The binder in this study, a nanobody, covers a patch of tropinone reductase I from Pentapetalae where the face of a helix runs alongside the edge of a β-sheet, with part of another helix nearby. The patch mixes polar side chains, hydrophobic side chains and backbone groups available for hydrogen bonding. All the structures and outcomes described here come from modelling, and none has been checked by experiment.

Target sequence: MTALVTGGTRGIGHAVVEELAELGATVYTCSRNEEALNKCLQEWSVKGFKVNGCVCDVSSRPQRVKLIQNVSSAFHGKLNILVSSITPM

Starting nanobody sequence: QVQLVESGGGLVQAGGSLRLSCAASGITSTMSYMAWYRQDPGKQRALVARIELDGTTTYDDSVKGRFTISRDNAKNTVHLQMNSLKPEDTAVYYCNAKDKYTGAIYWGQGTQVTVSS

Structure prediction before any mutation:
């Protein structure tokens, strides 16, 4: 089971990443905040979760295109679940 | 697909040296930074050294003068030369990098370094 969760470094997005990973999903996530993403990925690796991610501002169409390319490469074109966690402001 | 693979860990006597290596696959992938972290038993991972694409380095104070980070951009590899090793350097050492163009952040699986007194 593969999932993309946008905005996975805080709030609801973070909780969704952890819930899916605990169920055995392979998860891809993103965040605009490099430090937060690096820290989260480190912590998830320690927990044995299968989570990857990239720095991405999802309000930017070019960066969304890159995100989908990253996800397609990581999942070999097989995405099962998409969760959009958009944080306004 | 980019993956980070660490090597060079092991058991060494205090005062000895080790050289850690980490390879990132994909010749077309340029890393904006590459770094080494370490995790002591019961503690969180801490930055040991970081090297930017332009060669700028940052070291934790506890390793300055003893450890040297370097990178080979043609091979997408990063190295950590660890000299004058102390028992407190015993840890799992992790490679970390960010792809410059995709923004993807990678962590390796770690390599054990054990320094005996």
């Amino acid at each position: 089971m593969t999932a993309l969760v946008t905005g996975g470094t805080r709030g609801i997005g973070h909780a969704v990443v952890e819930e899916l990973a605990e169920l055995g999903a392979t998860v891809y996530t993103c965040s605009r905040n490099e430090e937060a993403l690096n820290k989260c990925l480190q912590e998830w690796s320690v927990k044995g979760f299968k989570v990857n991610g990239c720095v991405c501002d999802v309000s930017s169409r070019p960066q969304r295109v890159k995100l989908i390319q990253n996800v397609s490469s990581a999942f070999h074109g097989k995405l099962n679940i998409l969760v959009s966690s958009i944080t306004p402001m | 697909q980019v993956q980070l693979v660490e090597s060079g860990g092991g058991l060494v006597q205090a005062g000895g040296s080790l050289r850690l290596s980490c390879a990132a696959s994909g010749i077309t992938s340029t890393m904006s930074y590459m770094a080494w972290y370490r995790q002591d038993p019961g503690k969180q991972r801490a930055l040991v050294a970081r090297i930017e694409l332009d060669g700028t380095t940052t070291y934790d104070d506890s390793v300055k003068g003893r450890f040297t980070i370097s990178r080979d951009n043609a091979k997408n590899t990063v190295h950590l030369q660890m000299n004058s090793l102390k028992p407190e350097d015993t840890a799992v050492y992790y490679c970390n990098a960010k792809d410059k163009y995709t923004g993807a952040i990678y962590w390796g699986q770690g390599t054990q370094v054990t320094v005996s007194s």

Residues are numbered sequentially along each chain, not by an antibody numbering scheme. On the target, the main helix presents E34, L37, N38, L41 and Q42, the sheet presents Y28, G53, C54 and V55, and the other helix presents K66 and N70.

In the starting design, the nanobody's CDR3 lies along the sheet edge, where its G103 and I105 form backbone hydrogen bonds with target V55 and G53. Binder Y33, R50 and K98 gather around target E34, binder N96 and W107 hydrogen bond to target N38, and binder R45 rests against target Q42. Each variant changes one binder residue and is compared with the parent, the best design up to that point.

With Y33Q, in CDR1, computed binding goes down sharply. The parent's tyrosine lies against target E34, whereas the glutamine variant yields no reliable model of the complex. Glutamine can hydrogen bond but lacks a broad, rigid ring, so the loss of that packing surface is a plausible cause.

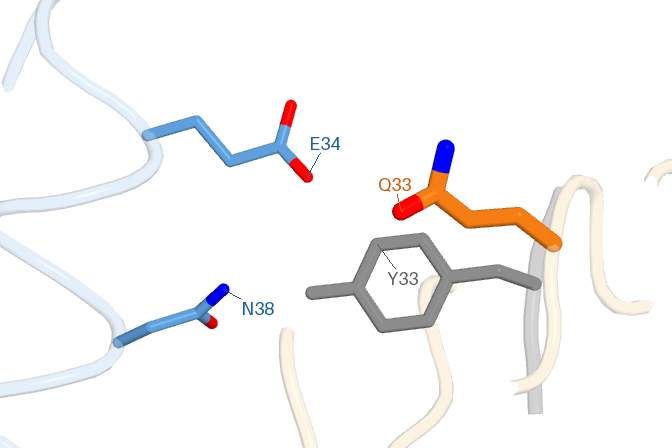
Y33Q is shown near target E34 and N38, with the old side chain gray, the new one orange and target residues blue. Here and below, any dashes link polar atoms that lie close in one sampled model; some don't hold up in repeat predictions, and the text doesn't count them.

A104N, in CDR3, is predicted to bind worse. The alanine only grazes target Y28, G53 and C54, while asparagine hydrogen bonds to Y28. Binder Y33 and R45 also gain hydrogen bonds, but the salt bridge from binder R50 to target E34 disappears, and binder K98 and I105 lose contact with target V55. The larger residue may unsettle the loop, costing more than the new bonds return.

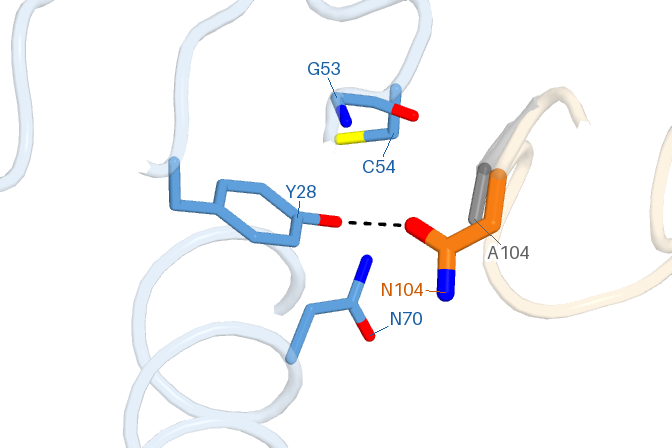
A104N is shown with target Y28, G53, C54 and N70.

Predicted affinity decreases with T28D, in the binder's CDR1. Neither threonine nor aspartate keeps a consistent contact with the target, so the contacts do not explain this result.

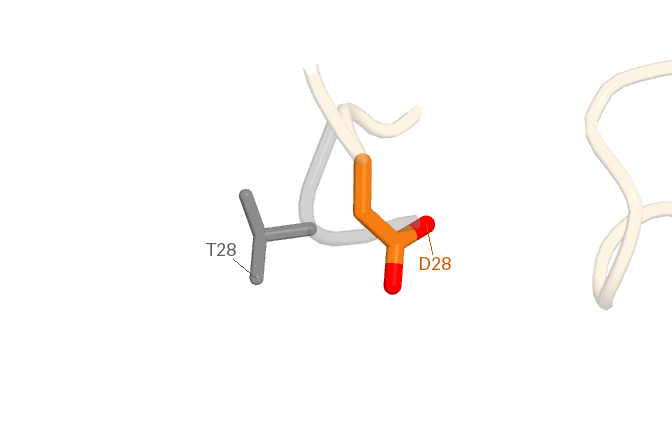
T28D is shown with the old binder laid onto the new pose, and no target residue is close enough to draw.

A104R is computed to be unfavorable. Arginine reaches past alanine's light contacts to lie against target N52 and hydrogen bond to it, but the backbone hydrogen bond between binder T102 and target N70 is lost. As with asparagine, a gain here comes with a loss elsewhere, which suggests that the loop sits best with a small residue at 104.

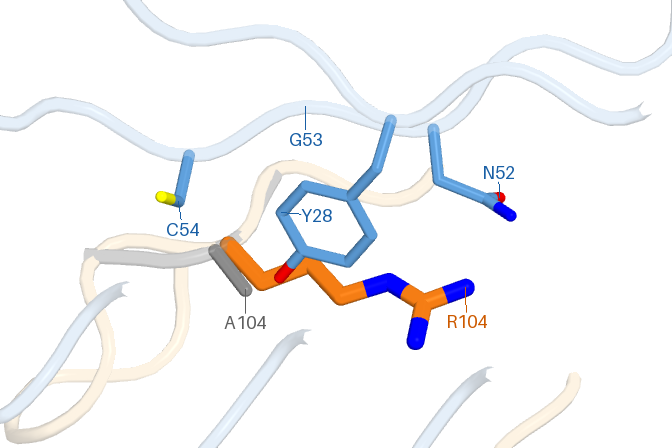
A104R is shown with target Y28, N52, G53 and C54.

G103Q, in CDR3, is predicted to bind better. Glycine offers only its backbone hydrogen bond with target V55. Glutamine keeps that bond and adds side-chain packing on the same valine, although binder K98 gives up its own contact there. Replacing a flexible glycine may also help hold the loop in its bound shape. The G103Q variant becomes the parent.

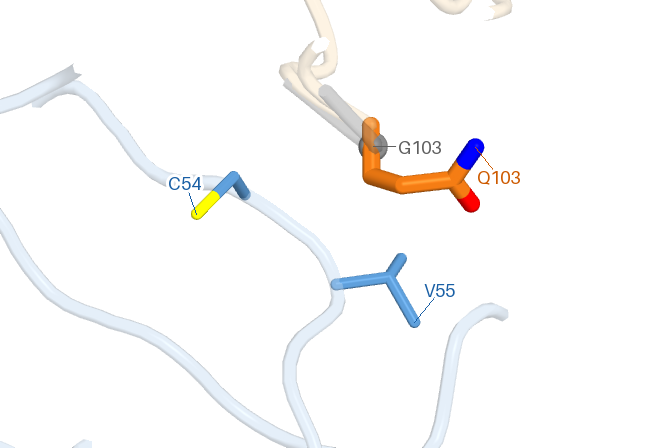
G103Q is shown with target C54 and V55.

Computed binding goes up with I105L, also in CDR3. Isoleucine sits against target L37, N38 and L41, while leucine contacts E34, L37, N38 and V55 and preserves the backbone bond with G53. Nearby, binder Y33 gains a hydrogen bond to target E34 and binder K98 settles against it. The two side chains are isomers, so shape is the likely difference: leucine branches farther from the backbone and may fit better between helix and sheet. The parent now carries G103Q + I105L.

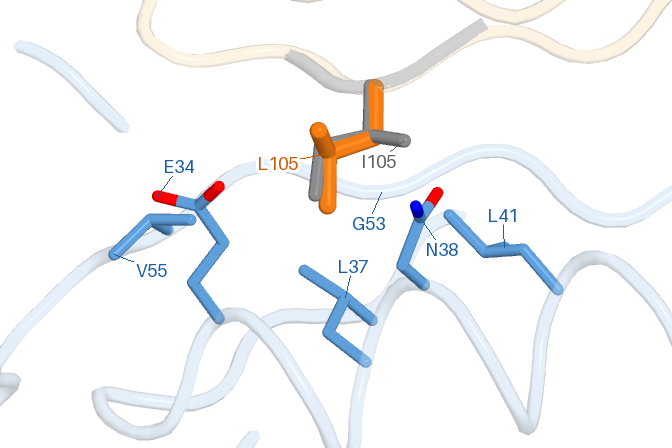
I105L is shown with target E34, L37, N38, L41, G53 and V55.

L105Y brings a large decrease in predicted affinity. Tyrosine keeps the bond with target G53 and adds one to E34, but it loses leucine's contact with V55 and the nanobody shifts. Binder Y33 and N96 lose their hydrogen bonds to target E34 and N38, and K98 no longer lies against E34. New contacts with target Q42 and H76 do not compensate. The ring is probably too bulky to fit without displacing the binder.

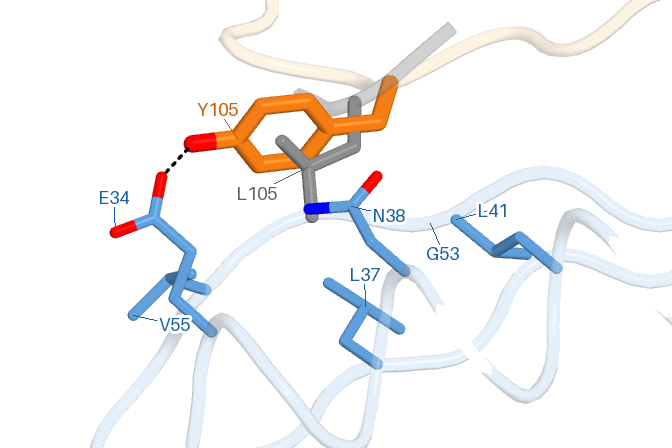
L105Y is shown with target E34, L37, N38, L41, G53 and V55.

Q103Y leaves computed binding essentially unchanged. Like glutamine, tyrosine makes the backbone bond with target V55 and leans on its side chain. There is apparently room for a ring here but nothing extra for it to gain, and the parent keeps Q103.

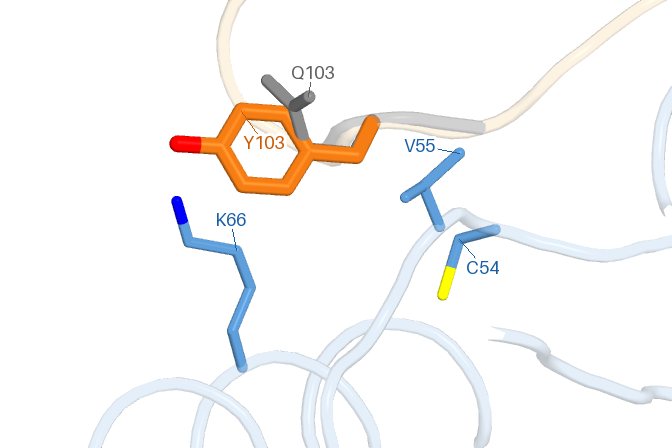
Q103Y is shown with target C54, V55 and K66.

L105D is predicted to bind far worse. Leucine nestles among target E34, L37, N38 and V55, but with aspartate the model finds no dependable placement for the binder. A carboxylate here would be costly to strip of water and would sit near the like charge of E34, either of which could account for the drop.

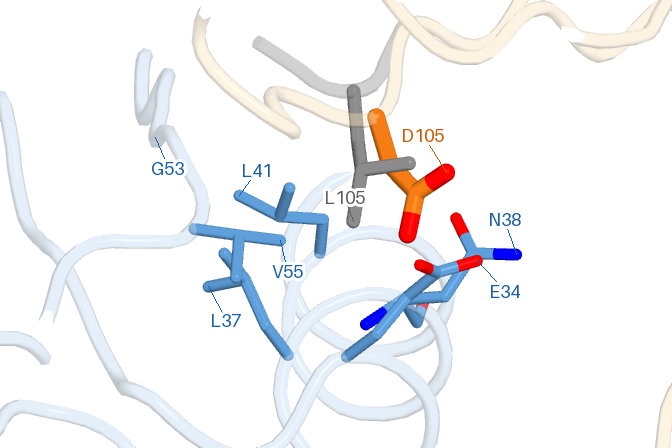
L105D is laid onto the earlier design's pose, with target E34, L37, N38, L41, G53 and V55.

Y33W is computed to be favorable. Tyrosine and tryptophan both rest on target E34 and hydrogen bond to it, so the kinds of contact do not change. The larger indole may cover the glutamate more fully, a reading consistent with the poor prediction for ringless glutamine. This substitution is kept, making the parent Y33W + G103Q + I105L.

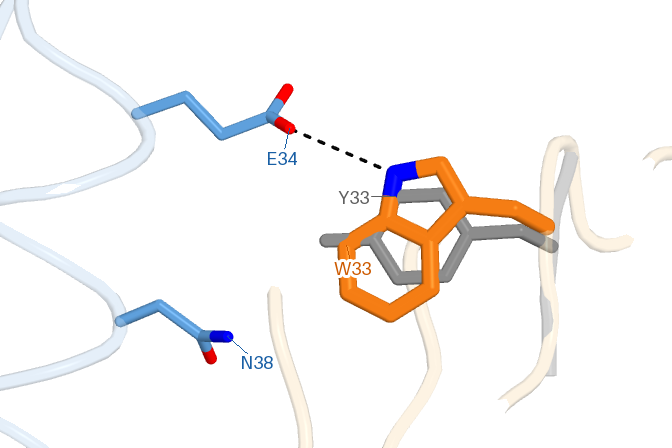
Y33W is shown with target E34 and N38.

With T57P, in CDR2, predicted affinity stays about level. Neither residue has a lasting contact with the target. A backbone hydrogen bond between binder Y101 and target K66, also seen in the starting design, reappears without evident benefit. The parent retains threonine.

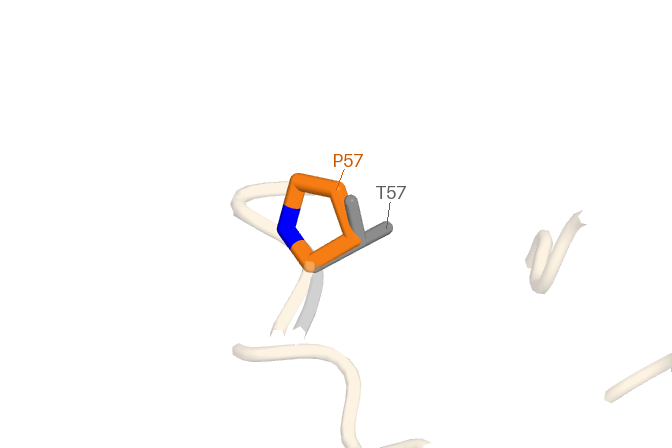
T57P is shown with no target residue near enough to draw.

Computed binding goes down steeply with N96H, in CDR3. The asparagine hydrogen bonds to target N38, while the histidine variant has no convincing bound arrangement. Histidine can also donate and accept hydrogen bonds, but its larger ring may not meet the required geometry at a residue that binder W107 also engages.

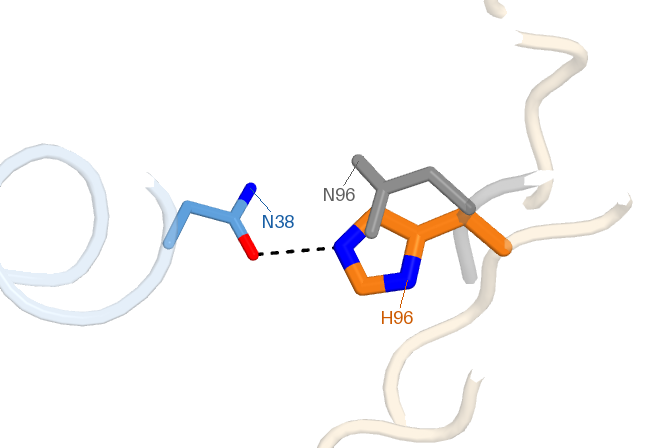
N96H is shown with target N38.

Q103N is predicted to bind about as well as the parent. The shorter amide keeps both the backbone bond and the packing with target V55, and binder Y101 again bonds to target K66. Side-chain length seems to matter little here, and Q103 stays.

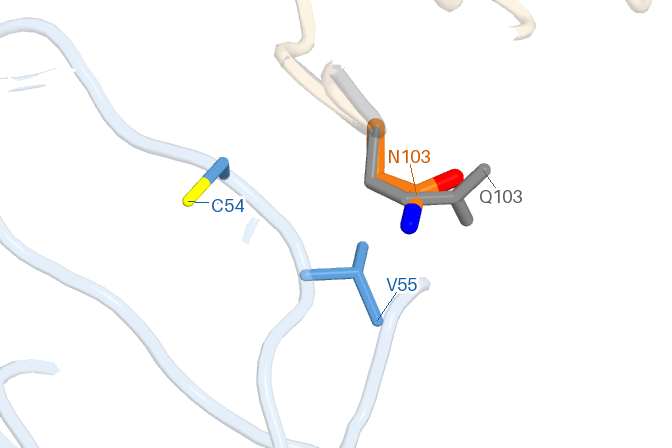
Q103N is shown with target C54 and V55.

Predicted affinity decreases with L105V. In the current parent, leucine touches target E34, L37, N38 and L41. Valine keeps the helix contacts other than E34, along with the backbone bond to G53. Binder T102 also stops resting on target N70, although Y101 bonds to K66. Valine is hydrophobic but probably too short to fill the space, and like isoleucine it branches next to the backbone.

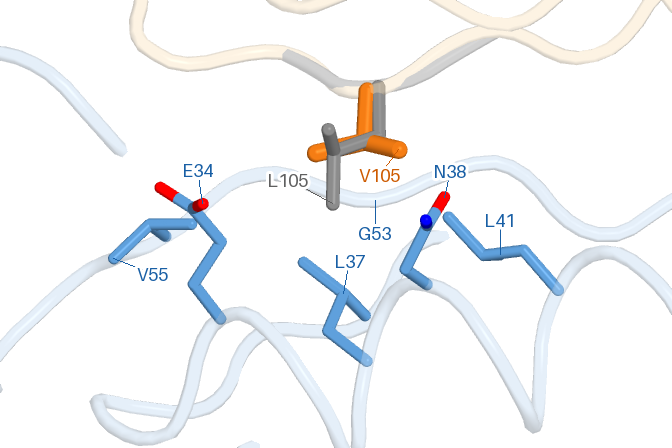
L105V is shown with target E34, L37, N38, L41, G53 and V55.

L105G is computed to be strongly unfavorable. It removes the side chain that lies against target E34, L37, N38 and L41, and no trustworthy pose emerges. Glycine could in principle still pair with target G53, so that backbone bond appears insufficient without hydrophobic packing beside it.

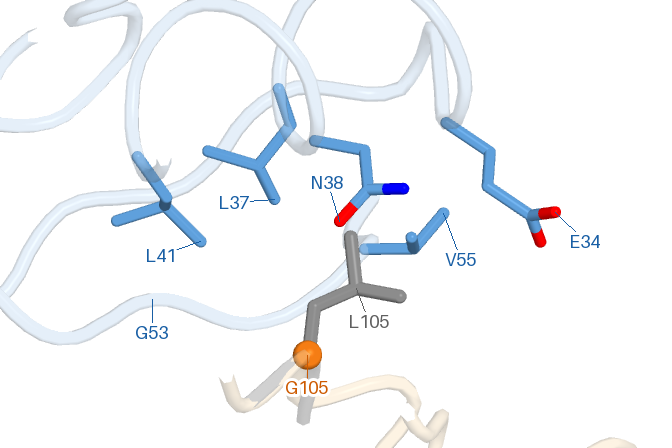
L105G is laid onto the earlier design's pose, with target E34, L37, N38, L41, G53 and V55.

Q103I is predicted to bind much worse. Glutamine bonds to and lies against target V55, whereas the isoleucine variant cannot be placed with confidence. Size alone is an unlikely cause, since tyrosine is tolerated. Of the residues tried here, only isoleucine branches at the β-carbon, and that bulk near the backbone may obstruct the pairing with V55.

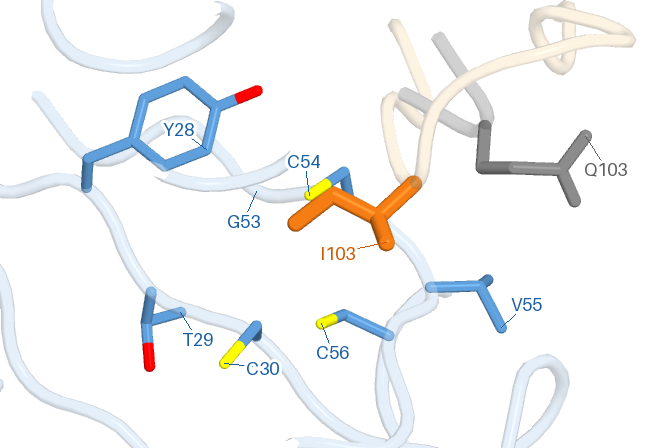
Q103I is laid onto the earlier design's pose, with target Y28, T29, C30, G53, C54, V55 and C56.

A104P causes a large decrease in predicted affinity. Alanine only brushes target Y28, G53 and C54, yet replacing it with proline leaves the binding mode unresolved. Position 104 lies between the residues that pair with the target's sheet edge, and proline's constrained backbone could distort that whole stretch.

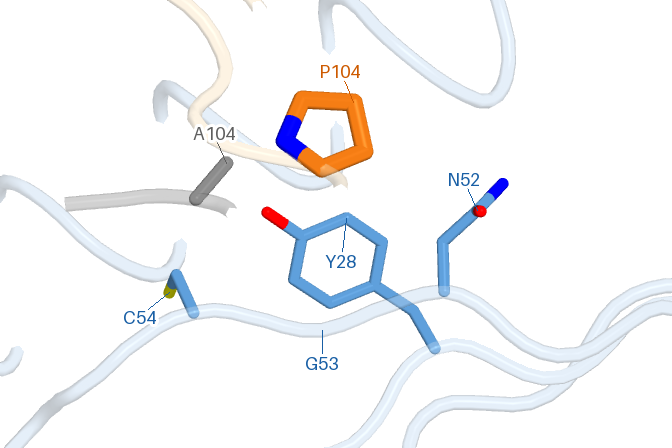
A104P is shown with target Y28, N52, G53 and C54.

When L105D is made in the parent that carries W33, computed binding again goes down sharply. Leucine's packing on target E34, L37, N38 and L41 gives way to a complex with no well-defined pose. The tryptophan evidently cannot offset a negative charge in this largely hydrophobic site.

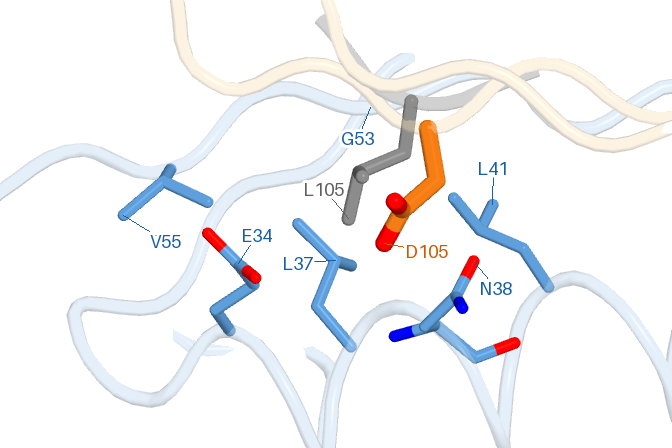
L105D is laid onto the earlier design's pose, with target E34, L37, N38, L41, G53 and V55.

The best design overall is Y33W + G103Q + I105L. It is predicted to bind far better than the starting nanobody, and its interface is modelled with confidence.

Final nanobody sequence: QVQLVESGGGLVQAGGSLRLSCAASGITSTMSWMAWYRQDPGKQRALVARIELDGTTTYDDSVKGRFTISRDNAKNTVHLQMNSLKPEDTAVYYCNAKDKYTQALYWGQGTQVTVSS

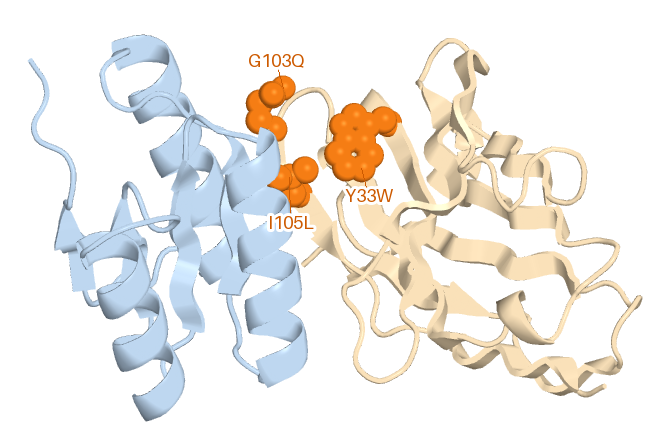
The final complex is shown with the target pale blue, the binder pale orange and the side chains that differ from the start as orange spheres.

Against this target, the predictions favor a CDR3 that pairs its backbone with target G53 and V55 while filling the space beside the helix. At binder position 105 they favor leucine, a medium-sized hydrophobic residue that reaches target E34, L37, N38 and L41. Isoleucine and valine are predicted to serve less well, and tyrosine, aspartate and glycine far less well. Position 103 does best with a side chain that lies against target V55 without β-branching, and glutamine, asparagine and tyrosine are about equal. Position 104 is best left as alanine, avoiding proline and larger polar residues.

Along the helix, the predictions favor an aromatic residue at binder position 33 against target E34, with tryptophan ahead of tyrosine, and asparagine over histidine at 96 for the hydrogen bond to target N38. The final model also retains the salt bridge from binder K98 to target E34, binder W107 against target N38, L41 and Q42, binder R45 against target Q42, and binder T102 against target N70, although none of these binder positions is varied. Away from the interface, aspartate at binder position 28 is disfavored for reasons the contacts do not reveal. Above all, the predictions favor substitutions that refine the existing fit over those that gain a hydrogen bond at the expense of neighboring contacts.